Side-chain changes in a minibinder against a DUF2493 domain-containing protein

The starting design is a helical, 66-residue minibinder that sets its first and fourth helices against a DUF2493 domain-containing protein. All structures and binding outcomes here come from computer prediction rather than measurement.

Target sequence: MRILICAGRHYADTKKSRQVLDAYHRLRPVQVLIHGGNQFLGSDIEEWAREIGIDVVRYPPNWQRHGKQAERQRNHFMLTDSHPDVVIALPGGDDTSELVCQARASGISVLTVEN

Starting binder: STAERVEAELRELYPSLLGVLREVVREKGEGLSLREYTREIERRLREDPSEMVRAQARNFLHSLRN

A model of the two together, with the target as the first chain:
Amino acid sequence: MRILICAGRHYADTKKSRQVLDAYHRLRPVQVLIHGGNQFLGSDIEEWAREIGIDVVRYPPNWQRHGKQAERQRNHFMLTDSHPDVVIALPGGDDTSELVCQARASGISVLTVEN
Amino acid sequence: STAERVEAELRELYPSLLGVLREVVREKGEGLSLREYTREIERRLREDPSEMVRAQARNFLHSLRN
């Protein structure tokens, strides 16, 4: 499976995120982890992937060039370029709703995780 | 210069691509446009064995076209 994981900008529950990732990987073996480079969560999920031999692909926003549109521009490109099989949306509210909306509009399955 | 501007963005977002930029500058000179440098970087990395590196090159090219 190619999975795209997203969370709110300040989401930092690394224990919850690992529980979700472990459970999903056990059910549907993951080959590629895709994410947008969330600074609080991103390094821990990359460590998770490294520990079990999963490839990582990161799509950071270009704040310098795109300013306020950086995350929207990144989300559009990330979804079209990375070919995710599923988006796993951790808690983030409005921070993640735009990405989830784009994924669903493109016919990509979304798994939302509640606290 | 344009090469210096490309270097600054790579250092911020994709520092692993800096070596390729230096190779492009060495081989093609310092007179390329922003688009030309990013296209050359993507072309050289298109078949890199790392999916991360390939995606970085594509994302960089895409981000500079807008």

On the binder, E9 and L13 of helix 1 and the adjacent Y14 meet the target's P60, N62 and R65. Helix 4 runs from the target's V56–R58 strand, across its Y59 and F77, to its R65 and H66, with salt bridges from binder E51 to target R2 and from binder R58 to target D81. Each variant is built on and compared with the template, meaning the best design so far.

The first variant, E12R, reverses a charge in helix 1, where the glutamate has no steady contact with the target. It ranks lower, and its placement on the target is uncertain. The contacts do not explain the drop.

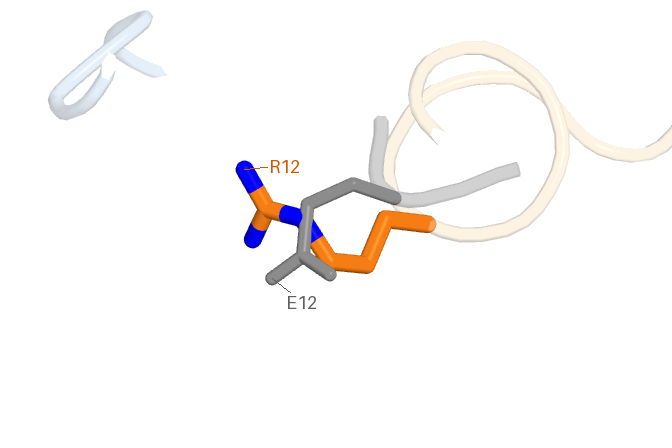
E12R, with the old side chain gray and the new one orange; target residues, blue in close-ups, are too distant to appear here. Throughout, dashed lines are the polar contacts of just the one model drawn; the description keeps to bonds found in a majority of the models.

L34D puts an acid in place of a helix 3 leucine that grazes target R65. Predicted affinity decreases, and no reliable binding mode emerges. A nearby arginine is apparently not enough to make aspartate useful.

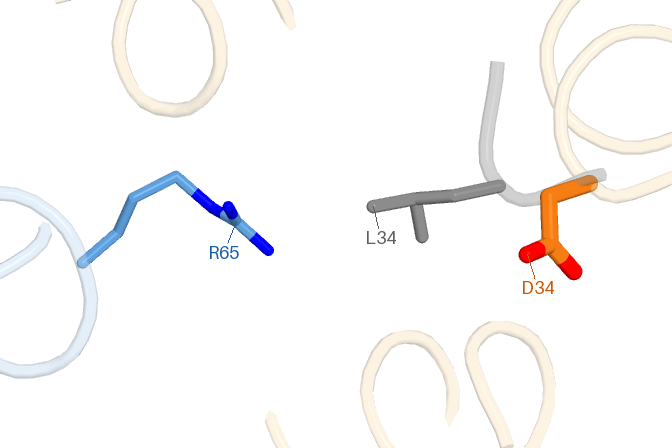
L34D overlaid on the template's pose, beside target R65.

S63R replaces a helix 4 serine that hydrogen-bonds to target N62 and has a backbone hydrogen bond with target H66. The modelled interaction gets weaker, with no well-defined complex. Arginine may be too long for a position so close to the target loop.

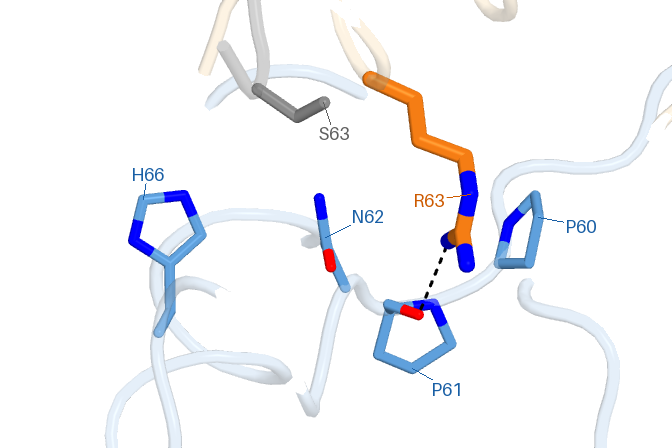
S63R with target P60, P61, N62 and H66.

Binder Y14 rests against target P60, and Y14R exchanges its ring for a flexible, charged chain. This is predicted to be highly damaging. The binder's position becomes uncertain, plausibly because the favorable packing of an aromatic ring on proline is lost.

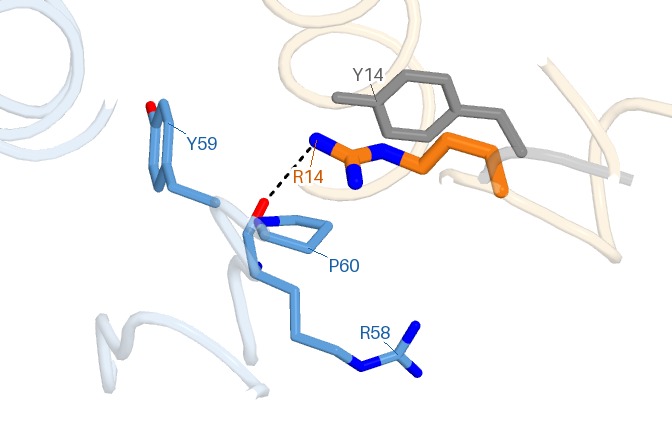
Y14R near target R58, Y59 and P60.

E9D shortens the helix 1 glutamate that hydrogen-bonds to target N62 and forms a salt bridge with target R65. The variant ranks lower and cannot be placed reliably. Since the charge is unchanged, reach probably matters, though aspartate is also a poorer helix former.

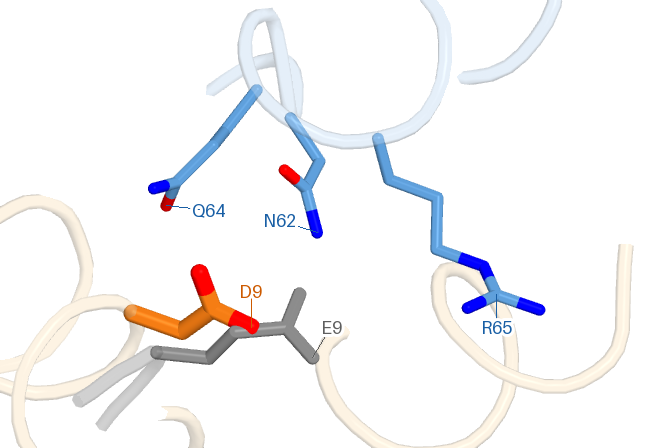
E9D facing target N62, Q64 and R65.

S63K puts lysine in place of the serine bonded to target N62 and H66. Predicted affinity decreases sharply, leaving no trustworthy arrangement to inspect. Together with S63R, this suggests that long, positive side chains fit poorly here.

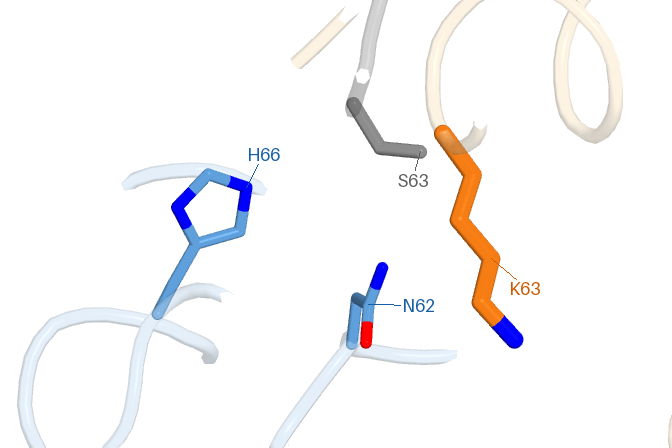
S63K beside target N62 and H66.

E9P substitutes proline for the glutamate that engages target N62 and R65. The modelled interaction gets much weaker, and the docking is unresolved. Proline removes the carboxylate and may distort helix 1 as well.

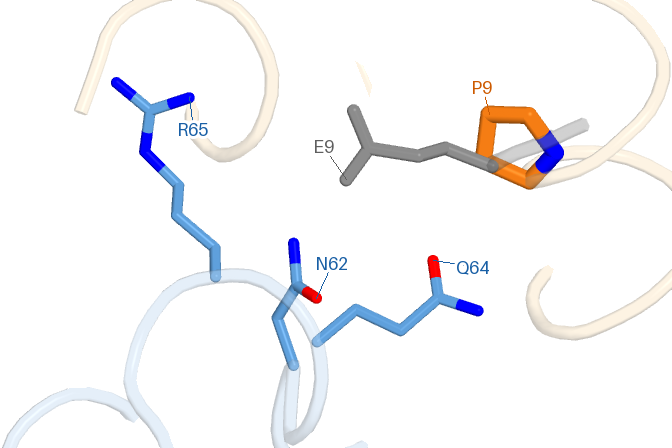
E9P with target N62, Q64 and R65.

L13R+L64Y changes two leucines, one in helix 1 against target N62 and one in helix 4 against target R65. The pair is predicted to be deleterious. Without a dependable structure or either mutation alone, the loss cannot be assigned to one of them.

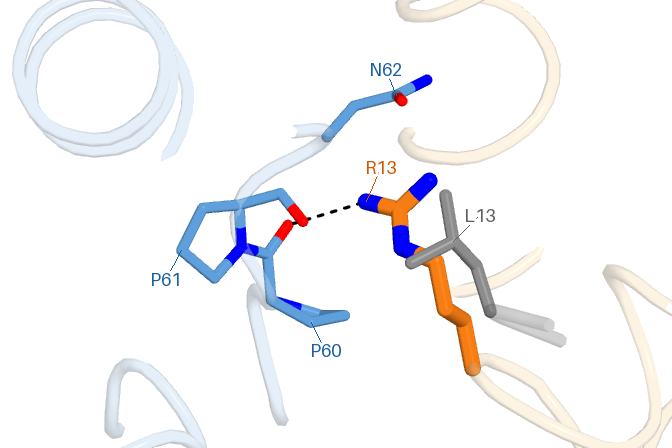
L13R near target P60, P61 and N62.

L34K introduces a positive charge where leucine brushes target R65. It ranks lower, with no settled orientation. As both charges fare worse here, the leucine's hydrophobic character may matter, perhaps to the binder's own fold.

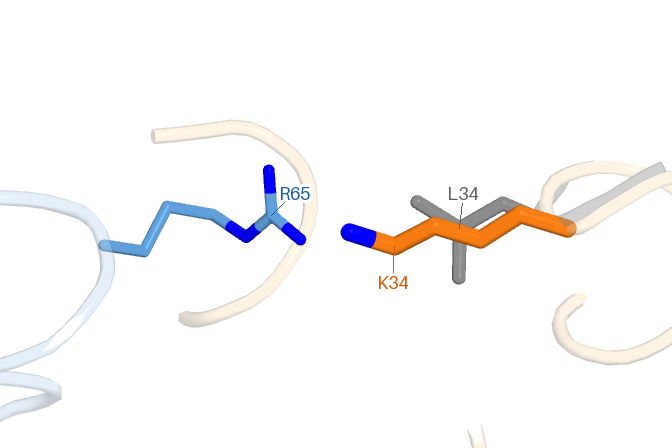
L34K superimposed on the template's pose, with target R65.

A55Y enlarges the helix 4 alanine that sits against target Y59. A large decrease in predicted affinity follows, and the model finds no convincing fit. The likely reason is crowding where a methyl group lets the helix approach closely.

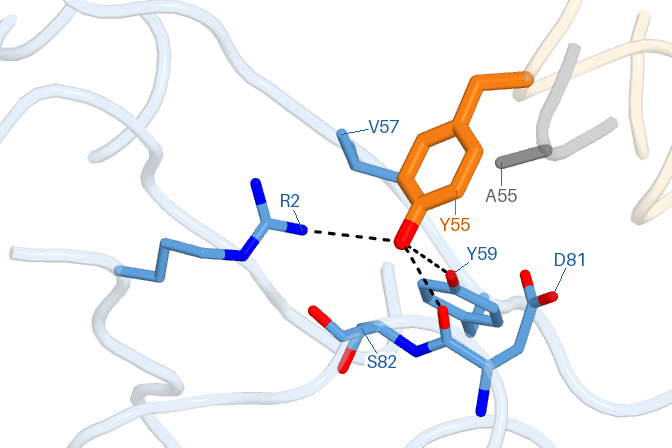
A55Y among target R2, V57, Y59, D81 and S82.

N59F replaces a helix 4 asparagine lying against target Y59 and F77. The modelled interaction gets much stronger, and this variant becomes the template. The phenylalanine keeps both contacts and also reaches target R74, while binder Q56 gains a hydrogen bond to the backbone of target R58. A nonpolar ring probably suits this aromatic patch better than a small, polar amide does.

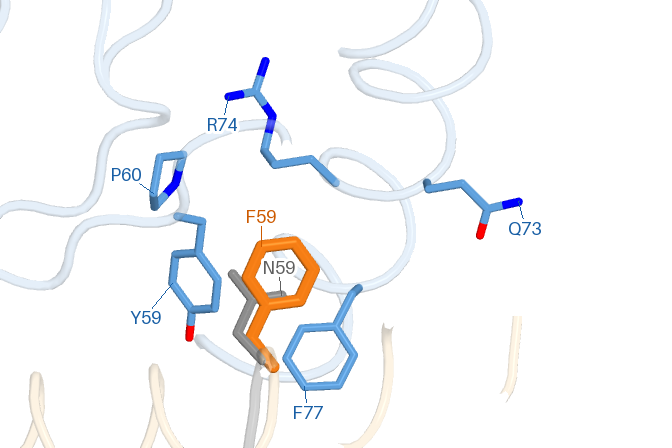
N59F with target Y59, R74 and F77.

E12R is now made on the N59F template, where the glutamate lightly touches target Q64. It is predicted to be neutral and is not carried forward. The arginine lies against Q64 and hydrogen-bonds to it, but an exposed bond may gain little over bonding to water.

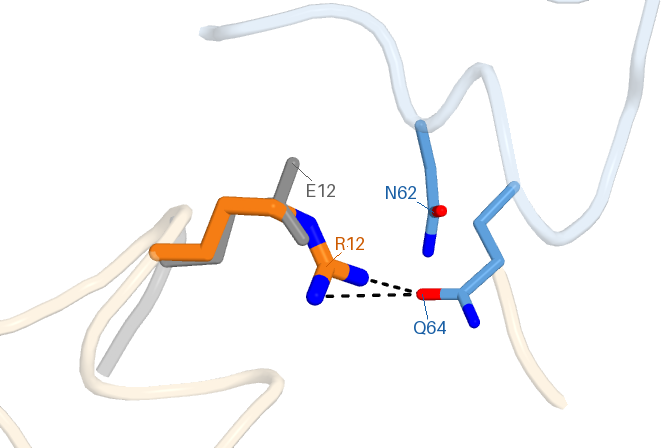
E12R beside target N62 and Q64.

Q56W puts tryptophan in place of the helix 4 glutamine bonded to the backbone of target R58. It ranks far lower, and the complex is poorly defined. Losing that bond and forcing a large ring against the strand could both contribute.

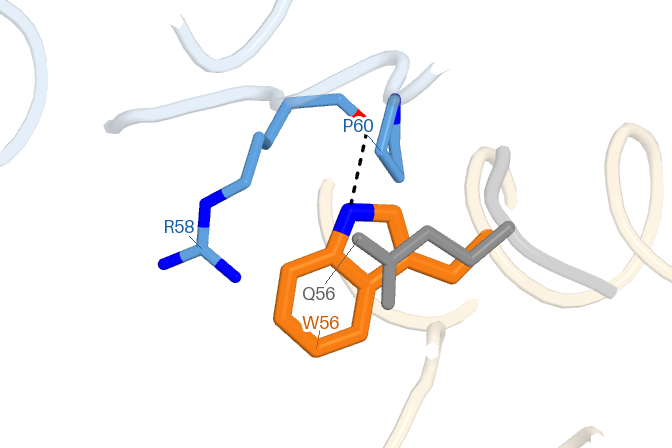
Q56W near target R58 and P60.

L64A trims the helix 4 leucine that leans on target R65. Predicted affinity increases, so the template becomes N59F+L64A. The alanine only skims R65, and binder S63 gains a hydrogen bond to target H66. Less bulk may let this end of the helix settle against the target.

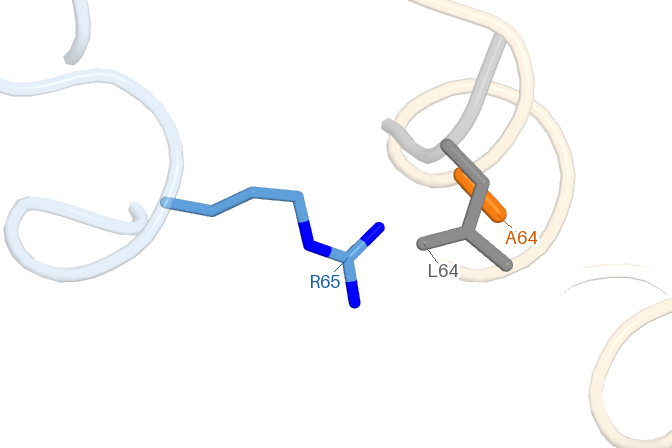
L64A next to target R65.

F59V swaps the ring contacting target Y59, R74 and F77 for a small, branched side chain. The change is predicted to be strongly deleterious. Valine retains only target Y59, and the binder shifts: its E12 and P15 meet target R58 and its M52 reaches target V32, while its E9 loses target N62 and R65 and its L13 leaves N62. Hydrophobicity alone seems insufficient without the size to span the patch.

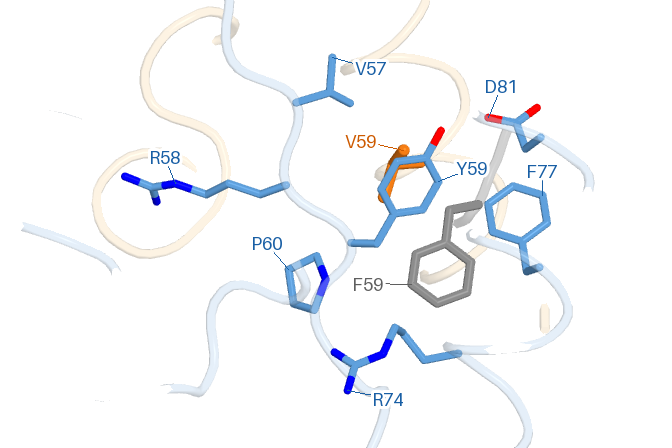
F59V with target residues including Y59, R74 and F77.

L34Y+H62K alters the leucine at the edge of target R65 and the helix 4 histidine resting on target F77. The modelled interaction gets much weaker. Tyrosine packs against R65 and lysine against F77, but binder S63 loses its hydrogen bond to target H66. Lysine may be a poorer partner for the ring, although neither mutation is tested alone.

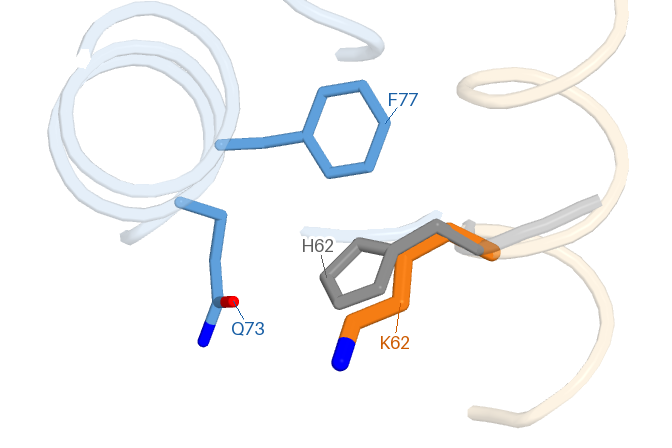
H62K beside target Q73 and F77.

E9H+L13F changes the glutamate bonded to target N62 and R65, along with the leucine now touching target P60 and N62. The variant ranks far lower and has no clear bound position. Losing the glutamate fits the results for E9D and E9P, but the phenylalanine's share is unknown.

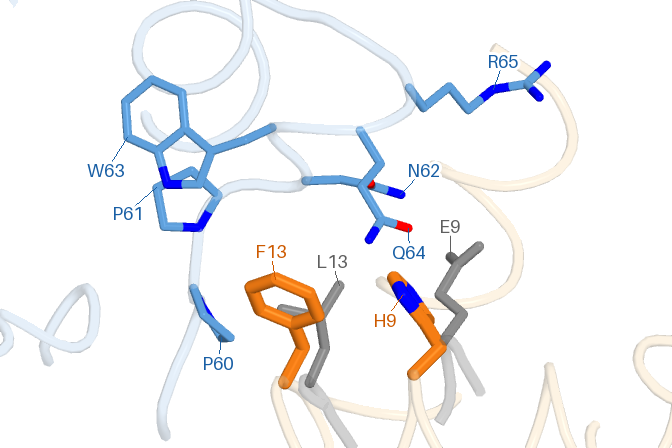
E9H+L13F along target residues P60 to R65.

M52S shrinks the helix 4 methionine that lies across target V56, V57 and R58. Predicted affinity decreases steeply. Serine hydrogen-bonds to the backbone of target V56, but the bonds from binder Q56 to target R58 and from binder S63 to target H66 disappear. The new polar contact apparently cannot replace broad nonpolar packing.

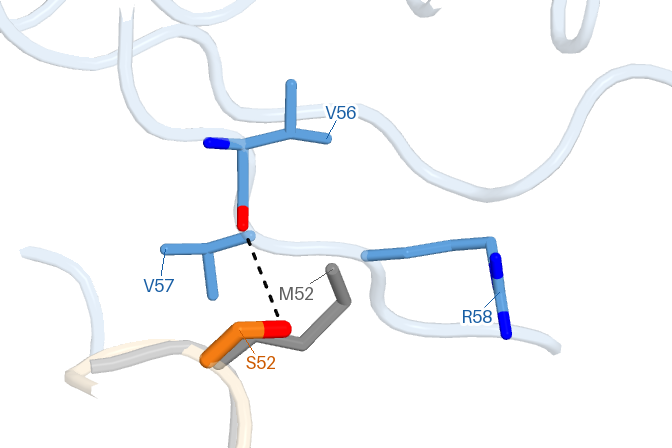
M52S against target V56, V57 and R58.

E12R+T38A changes the glutamate that grazes target Q64 and a helix 3 threonine with no lasting target contact. The pair is predicted to be beneficial and is kept. The arginine hydrogen-bonds to target N62 and Q64 and packs against the latter, the alanine stays off the interface, and binder L34 now rests on target R65. E12R alone is predicted to be damaging or neutral on earlier templates, so the gain could come from T38A, the L64A background or the combination.

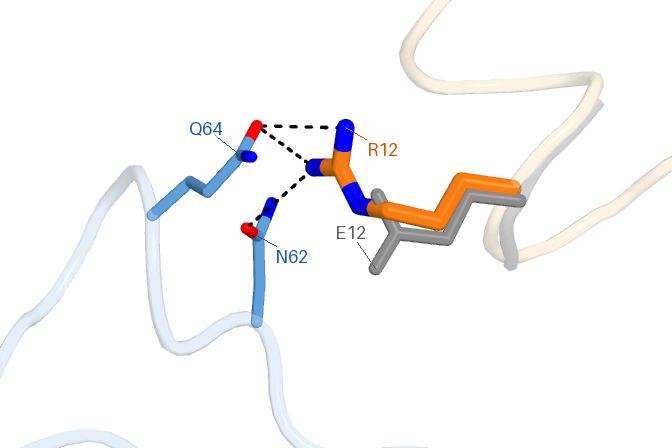
E12R with target N62 and Q64.

The best design overall is E12R+T38A+N59F+L64A, which ranks far higher than the start and has a confidently predicted interface.

Final binder: STAERVEAELRRLYPSLLGVLREVVREKGEGLSLREYAREIERRLREDPSEMVRAQARFFLHSARN

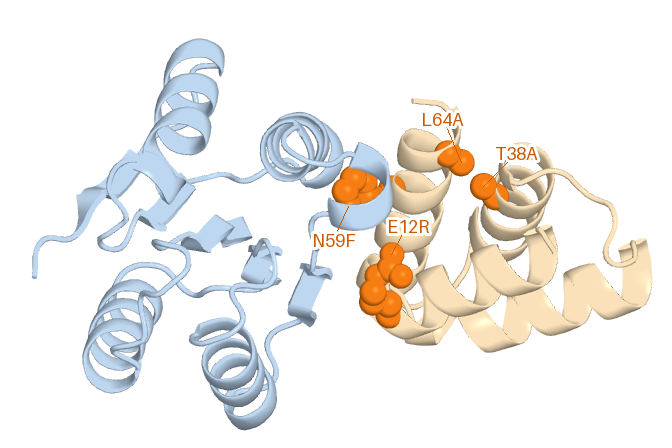
The final complex, with the target pale blue, the binder pale orange and the side chains that differ from the start as orange spheres.

Against this target, the predictions favor above all a large aromatic side chain at binder position 59, covering target Y59, R74 and F77. Along the same helix they favor methionine at 52 and glutamine at 56 against the target strand, small residues at 55 and 64, and serine at 63 to bond with target H66. Binder H62, which meets target Q73 and F77, and the salt bridges from binder E51 and R58 remain in the best design, though none is tested separately.

At the target's P60–R65 stretch, the predictions favor a binder with full-length glutamate at 9 and tyrosine at 14, with leucines retained at 13 and 34. The value of arginine at 12 depends on context. The binder changes they argue against are bulk at 55 or 56, long positive side chains at 63, either charge at 34, and smaller side chains at 9, 52 or 59.